# Mutating a minibinder against a Vibrio anguillarum PhzF family protein

The target was a PhzF family phenazine biosynthesis protein from Vibrio anguillarum.

Target sequence: MRCTFLLIVLARTTSTDYTATSFLFHTPEISIAPLAVAHVLKEQGMYKTGDILEFQTLSGILTAHLDENNIHLLFPSPNLDMNVSPNIDILNFLGLSQSSLIAYGEFDHKQLVVINSESTLNELVPDFSGLSKLKGRGVLVTAKSDSGVDFVSRYFAPWVGVNEDPVTGSAHCALCAYWSKELNKLKLKGYQASNRGGFVDVERVSENQVKLSGQAITVFQGRMKIA

Starting binder sequence: MLKVEVEVEKNGKTYTFSSSFEVDPDLIRILVFDGDDWAVSVRATNPTEDEVDVTIAKAGYVDKVRVRFSNGTVIERDLN

Predicted complex (target, then binder):
Amino acid sequence: MRCTFLLIVLARTTSTDYTATSFLFHTPEISIAPLAVAHVLKEQGMYKTGDILEFQTLSGILTAHLDENNIHLLFPSPNLDMNVSPNIDILNFLGLSQSSLIAYGEFDHKQLVVINSESTLNELVPDFSGLSKLKGRGVLVTAKSDSGVDFVSRYFAPWVGVNEDPVTGSAHCALCAYWSKELNKLKLKGYQASNRGGFVDVERVSENQVKLSGQAITVFQGRMKIA
Amino acid sequence: MLKVEVEVEKNGKTYTFSSSFEVDPDLIRILVFDGDDWAVSVRATNPTEDEVDVTIAKAGYVDKVRVRFSNGTVIERDLN
């Protein structure tokens, strides 16, 4: 499920207080739509630096908190099972040998494939037709990086009609759970090596929670005629 | 009733959404259009009989946002 819309209605109850009348996040996957909502609430003076917001979603309650420069989303850490036997057919269709494999795991019905080389990750050309014939939902491939970030990643989801997709919020949480332990480091920077690329900041804030940090940006503000 | 059409361009693909909302001085109504790794919000506040404040914001990476309103106004931002 890729795109949704929702209507959020905020009713003013006092000069400084508001009551939200609906929140709806359609997708079961973790989304950054709460960043946009938190930004609006801050701009409207409903919340300030240090406040905590709670969003009810299909994935449960998500929280956001505001600091001076960023909006921080707190997600539950995924159940990451690293005691899974590698699926050899998945490796073959990724174009990977078992000698490239460092670790293999599962989270949220998706596969986590940890490999020994950033350059191998960058050069992957998966057989998407082959992958889609297997049982699966998504394959997250990652490697340690020494090029200015802690790790790199790519995400493949031919089963849902998108051969290569940006790394999702749930995938970022899984990457944080894995790499924070492997690197003995709570704050990590990753790079998603998809078409445009992109940096992601993640932090393991507890055994059960991961923080993703980002901004929403006002791109237009103005006054217009209604008719 | 203010009708809104939003186009979001990302990685050579264009996504189009349509909705509408009534403008009410006692309420803040926000339309949020959510993609995989991006979101766009449109809201209207401080209405008078003739006019309204409009704010458009985004989260995540998008190349371009274009918003068309039923009054003929078009707002476009190249975000590269």

All structures and binding effects described here were predicted by computation, and none was measured.

1. The first candidate, Asp37Glu, ranked about level with the starting design. In this binder loop, aspartate lay against the target's Pro166. The longer glutamate instead reached Thr168 and hydrogen-bonded to Ser170 and the backbone of Gly169. These added bonds brought no net predicted benefit, so the starting design remained the running best.

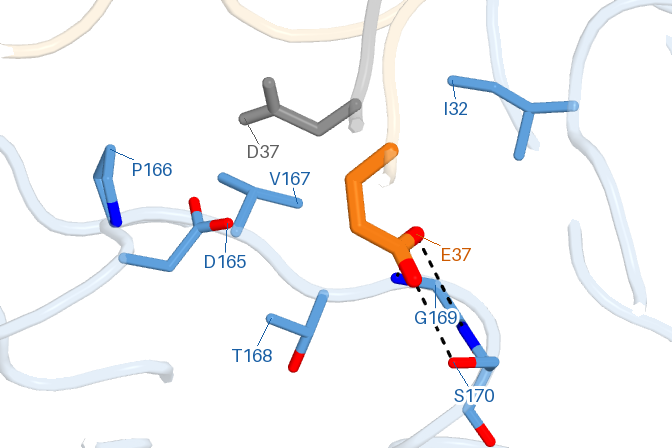
Asp37Glu beside target residues Asp165 to Ser170, with the old side chain gray, the new one orange and the target's residues blue. Only one of the repeated predictions is pictured each time, with dashes for its possible hydrogen bonds; the text counts only contacts that most of the models share.

2. Asn71Tyr, Thr73Val, Leu79Asp and Asn80Leu together left the ranking essentially unchanged and were not kept. Loop residue 71 traded a hydrogen bond to the backbone of the target's Lys225 for contact with Met224, and Val73 met target Ile226. Asp79 lost leucine's contact with target Val219, and Leu80 found no stable partner. The pose also shifted, and gains and losses may have cancelled.

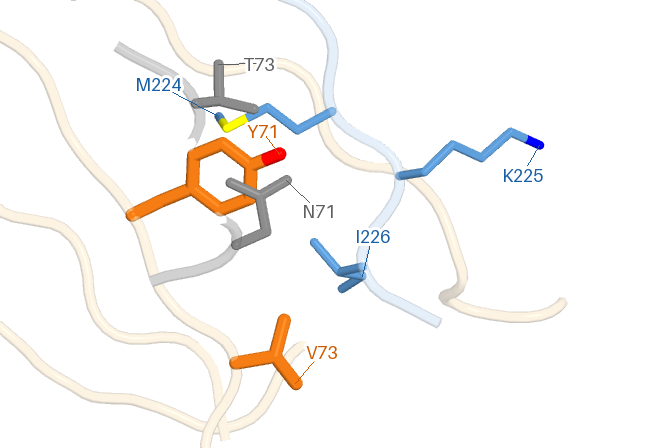
Asn71Tyr and Thr73Val near target Met224, Lys225 and Ile226, with the old binder laid onto the new pose.

3. With Gly35Thr, the modelled interface improved, and this candidate became the running best. The loop glycine had grazed the target's Cys3, and threonine only brushed Arg2 and Ser31. Elsewhere, binder Val32 gained contact with target Val37, and binder Tyr61 with target Arg196. The slight contacts at position 35 explained little, but a branched residue may have steadied a loop that glycine left flexible.

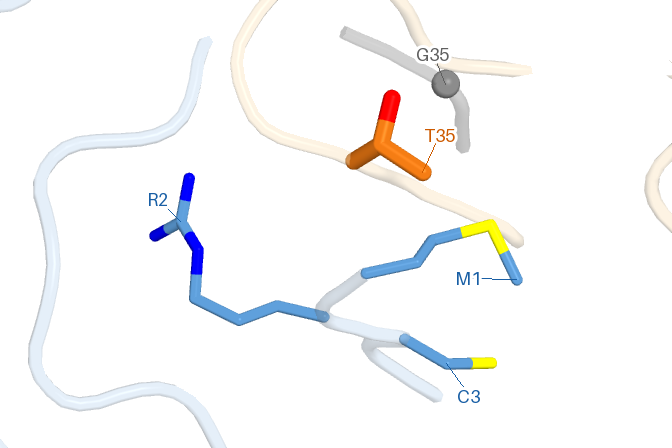
Gly35Thr beside target Met1, Arg2 and Cys3.

4. Ile28Phe gave a predicted loss and was discarded. In the binder's third strand, isoleucine had touched the target's Gln44 and Met46 and formed a backbone hydrogen bond with Leu10. Phenylalanine contacted Leu10, Leu41 and Met46 but lost that bond, while binder Ile30 and Val32 also lost contacts. The ring was probably too bulky to let the strands pair closely.

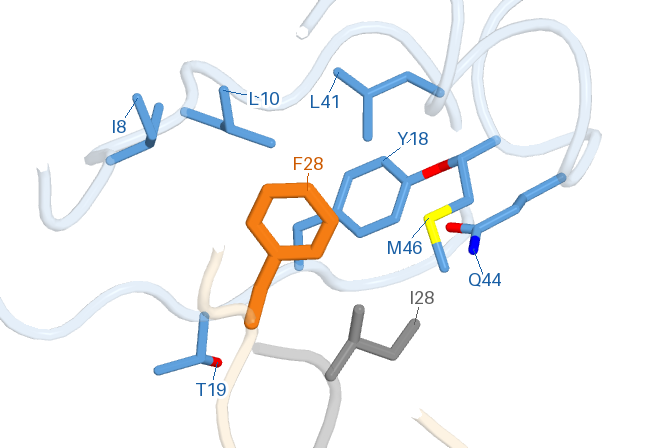
Ile28Phe among target Leu10, Leu41, Gln44 and Met46.

5. Thr16Lys, Phe33Ile, Asp34Ala and Tyr61Phe produced a large predicted gain, and all were carried into the running best. In the third strand, Ile33 settled against the target's Phe5, which phenylalanine had only skimmed. Ala34 gave up aspartate's hydrogen bond to target Ser31 but kept the backbone bond to Thr4 and the contact with Ala33. Lys16 just reached target Phe5, and Phe61 retained tyrosine's contacts with target Pro166 and Arg196. Binder Phe17 also gained contact with target Leu6 and Leu7. A snugger nonpolar fit along the paired strands was a plausible cause, though no single mutation could be credited.

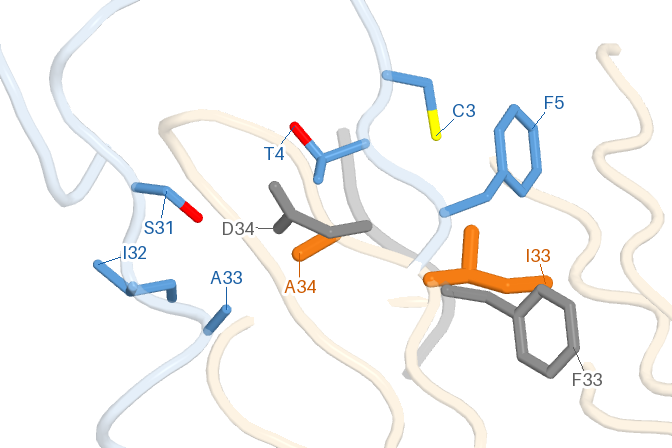
Asp34Ala and Phe33Ile near target Thr4, Phe5, Ser31 and Ala33.

6. The Val52Ile candidate ranked worse and was dropped. In the binder's fifth strand, both residues formed a backbone bond with the target's Met224 and touched Met224 and Ile226. Binder Leu2 and Asn71, however, lost contact with that Ile226, suggesting that the extra carbon crowded a site valine already filled.

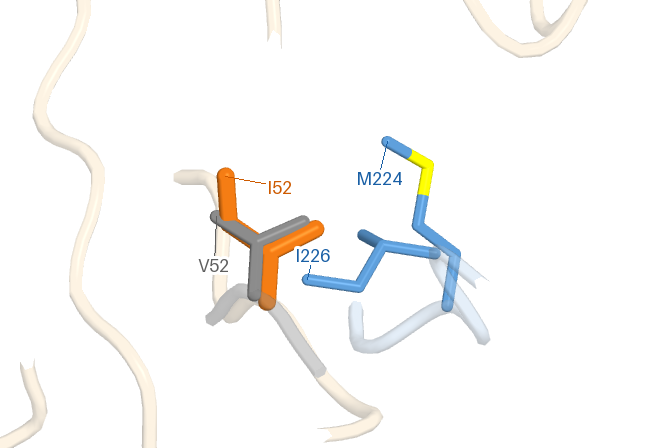
Val52Ile against target Met224 and Ile226.

7. Under Ala34Met, the modelled interface deteriorated, so alanine stayed. Methionine preserved the backbone bond to the target's Thr4 and the contact with Ala33, and added packing against Thr4 and Leu6. Yet binder Phe17 lost target Leu7, and binder Ala39 lost target Ile32. The long side chain may have gained its contacts by disturbing the surrounding fit.

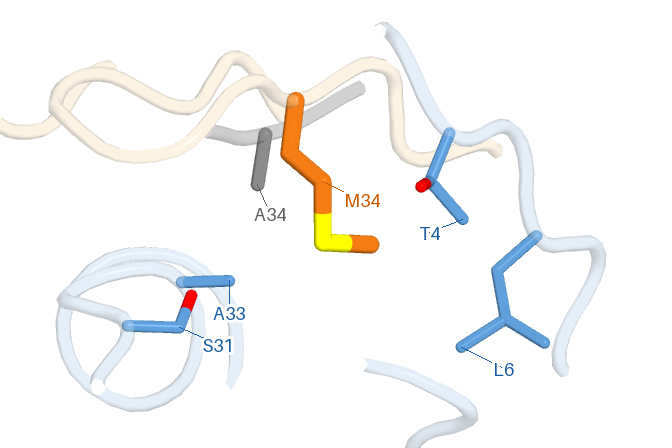
Ala34Met among target Thr4, Leu6, Ser31 and Ala33.

8. Ala34Arg, Asp37Pro, Thr45Gly and Asp53Glu ranked far worse, leaving the running best unchanged. Arg34 added hydrogen bonds to the target's Thr4 and Ser31 and a salt bridge with Glu29. Pro37, which has neither a backbone NH nor a polar side chain, lost aspartate's hydrogen bonds to target Thr168. Glu53 exchanged the salt bridge with target Arg223 for a hydrogen bond to Gln221, and Gly45 lost a faint contact with target Arg12. The result was consistent with limited room at position 34, but any of these mutations could have contributed.

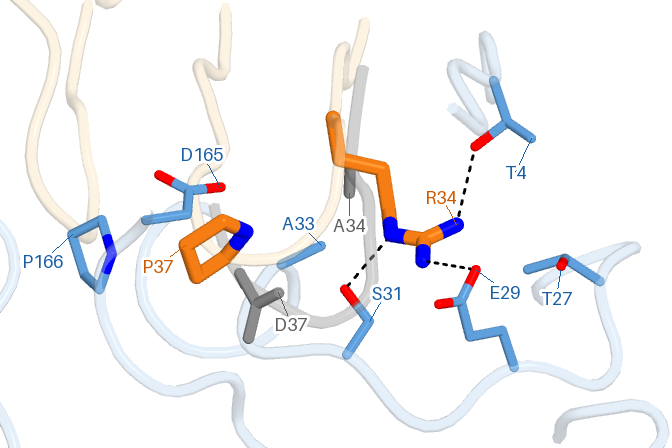
Ala34Arg and Asp37Pro near target Thr4, Glu29, Ser31, Asp165 and Pro166.

9. A large predicted loss followed Ile28Tyr, Ala39Val, Ile56Glu and Arg77Phe, and none was kept. The candidate could not be placed reliably on the target, so its contacts were unknown. Previously, Ile28 had paired with target Leu10, Ala39 had touched Ile32, and Arg77 had hydrogen-bonded to the backbone of Val219. Ile56 had both paired with and covered target Val219 and Phe220. A charge on that nonpolar patch and another ring at position 28 were likely liabilities.

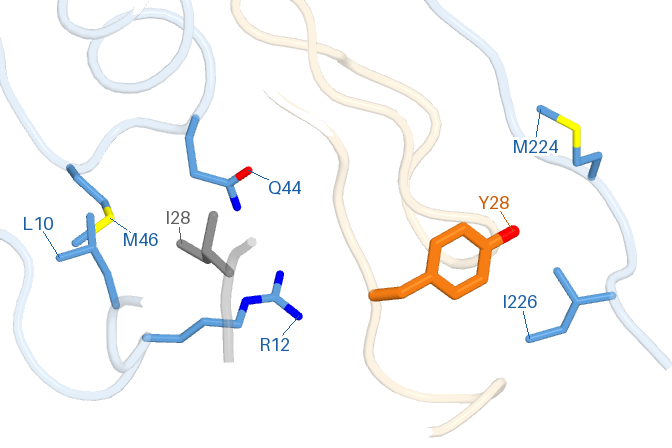
Ile28Tyr near target Leu10, Arg12, Gln44 and Met46, with the variant laid onto the earlier design's pose.

10. Phe17Ala ranked below the running best and was set aside. From the binder's second strand, phenylalanine had spanned the target's Phe5, Leu6 and Leu7, whereas alanine reached only Phe5. Binder Leu31 also lost target Leu7. The ring apparently supplied hydrophobic cover that a methyl group could not replace.

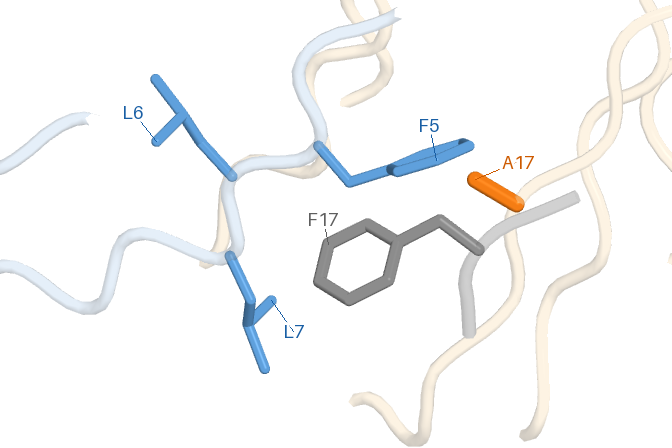
Phe17Ala against target Phe5, Leu6 and Leu7.

11. Reverting the loop with Thr35Gly brought a predicted loss, so threonine was retained. In the running best, Thr35 now rested against the target's Met1 and Cys3. Glycine gave up these contacts and made a backbone hydrogen bond to target Ser31. Threonine had thus been favored in both backgrounds, perhaps through a mix of packing and loop rigidity.

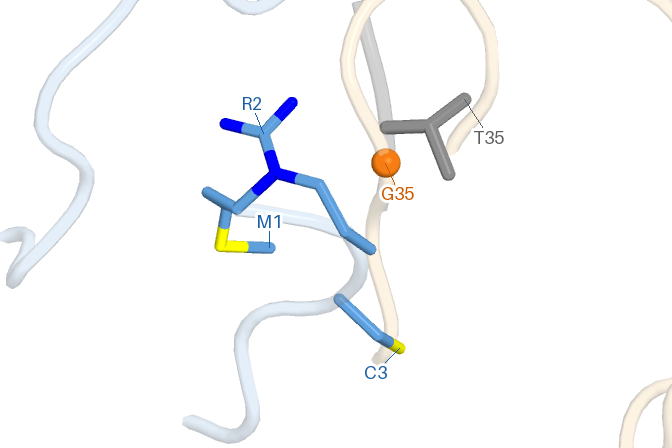
Thr35Gly beside target Met1, Arg2 and Cys3.

12. The modelled interface deteriorated with Asn11Ile, Val23Ala, Ile30Trp and Asp53Lys, which were not carried forward. Trp30 touched the target's Val37 and Leu41 but lost isoleucine's backbone bond to Ile8, again hinting that bulk disrupted strand pairing. Lys53 replaced the salt bridge to target Arg223 with a like charge. Ile11 met target Pro166 but could not keep asparagine's hydrogen bond to Asp165, and Ala23 lost a marginal contact with target Ile226. The share of each mutation was unresolved.

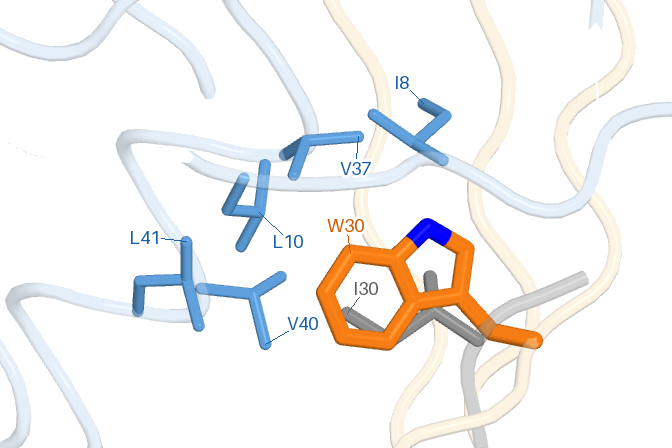
Ile30Trp among target Ile8, Val37, Val40 and Leu41.

13. Asn11Met, Asp26Gln, Val32Asn and Phe61Val also ranked worse and were discarded. Met11 lost the hydrogen bond to the target's Asp165, and the smaller Val61 kept target Arg196 but lost Pro166. Gln26 preserved the backbone bond to target Arg12. Asn32 still paired with target Leu6, but its side chain touched Val37 rather than Ala33. A polar amide may have suited these nonpolar surroundings poorly, although its effect was not isolated.

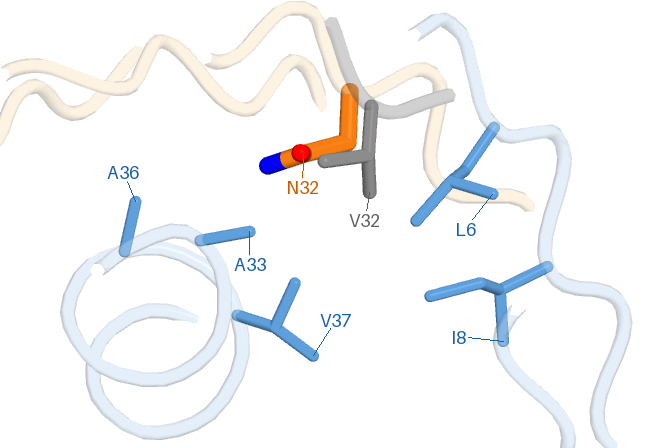
Val32Asn among target Leu6, Ala33 and Val37.

14. Combining Asn11Tyr, Val32Pro, Asp36Thr and Val52Asp led to a large predicted loss, and the running best stood. Pro32 lost the backbone bond to the target's Leu6, as expected of a residue that cannot donate one. Thr36 abandoned aspartate's hydrogen bonds to target Ser170 for a backbone bond with Ala33. Asp52 still paired with target Met224 but put a charge against Ile226, and Tyr11 lost the bond to target Asp165. Several parts of the interface probably suffered at once.

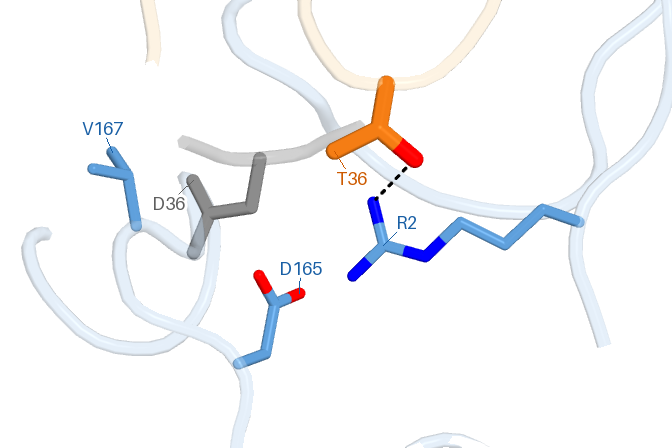
Asp36Thr with target Arg2, Asp165 and Val167, the old binder laid onto the new pose.

15. With the loop mutations Pro25Gln, Asp36Val, Asn46Val and Asp50Ile, the modelled interface deteriorated sharply, and none was adopted. Gln25 lost proline's backbone bond to the target's Arg12. Val36 lost the bonds to target Ser170 and only grazed Thr4, Ser31 and Ala33, while Val46 made no lasting contact. Ile50 kept its backbone bond to target Ile226 and added packing there. The pose shifted and binder Lys10 lost its salt bridge with target Asp165, suggesting that the polar anchors had helped position the binder.

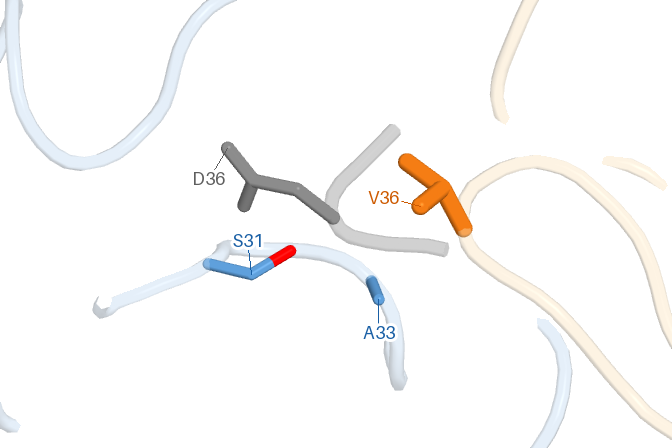
Asp36Val near target Ser31 and Ala33, with the old binder laid onto the new pose.

16. Arg29Lys made no appreciable difference to the ranking and was not kept. In the third strand, arginine had lain against the target's Val9, while lysine only brushed Ile8 and Val9. That packing seemed to matter little, or was offset by a new salt bridge between binder Asp36 and target Lys110.

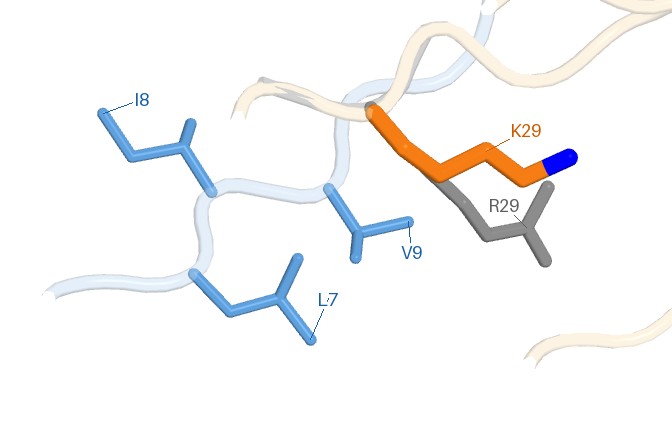
Arg29Lys beside target Leu7, Ile8 and Val9.

The best design overall was candidate 5, carrying Thr16Lys, Phe33Ile, Asp34Ala, Gly35Thr and Tyr61Phe. It ranked far better than the start, and its interface was predicted with confidence.

Final binder sequence: MLKVEVEVEKNGKTYKFSSSFEVDPDLIRILVIATDDWAVSVRATNPTEDEVDVTIAKAGFVDKVRVRFSNGTVIERDLN

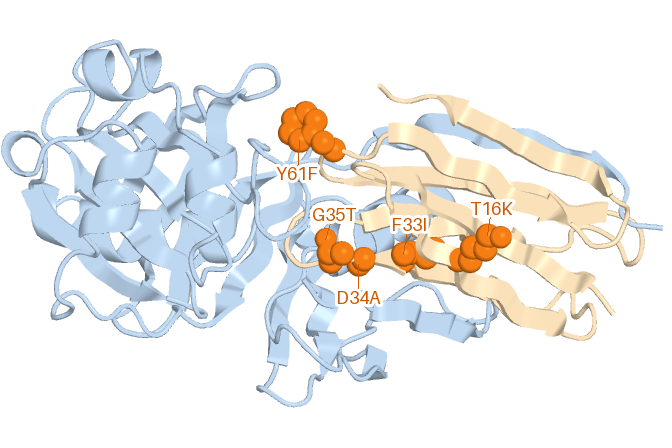
The whole final complex, with the target pale blue, the binder pale orange and the side chains that differ from the start as orange spheres.

For this target, the predictions favored a binder that paired backbone to backbone with two stretches: binder residues 26 to 34 along target Thr4 to Arg12, and binder residues 50 to 58 along target Ile217 to Ile226. Compact nonpolar side chains suited these strands. Single mutations supported isoleucine over phenylalanine at 28, alanine over methionine at 34 and valine over isoleucine at 52, along with an aromatic ring at 17 and threonine over glycine at 35.

Evidence from combined mutations was less certain. It favored keeping Ile30, Val32, Ile33, Ile56 and Phe61 for packing, and Asn11, Asp36 and Asp53 as polar partners for the target's Asp165, Ser170 and Arg223, respectively. Binder positions 29 and 37 tolerated swaps that conserved charge. The predictions argued against extra bulk in the paired strands, proline where a backbone hydrogen bond was needed, and charges on the nonpolar surface around the target's Val219, Phe220 and Ile226.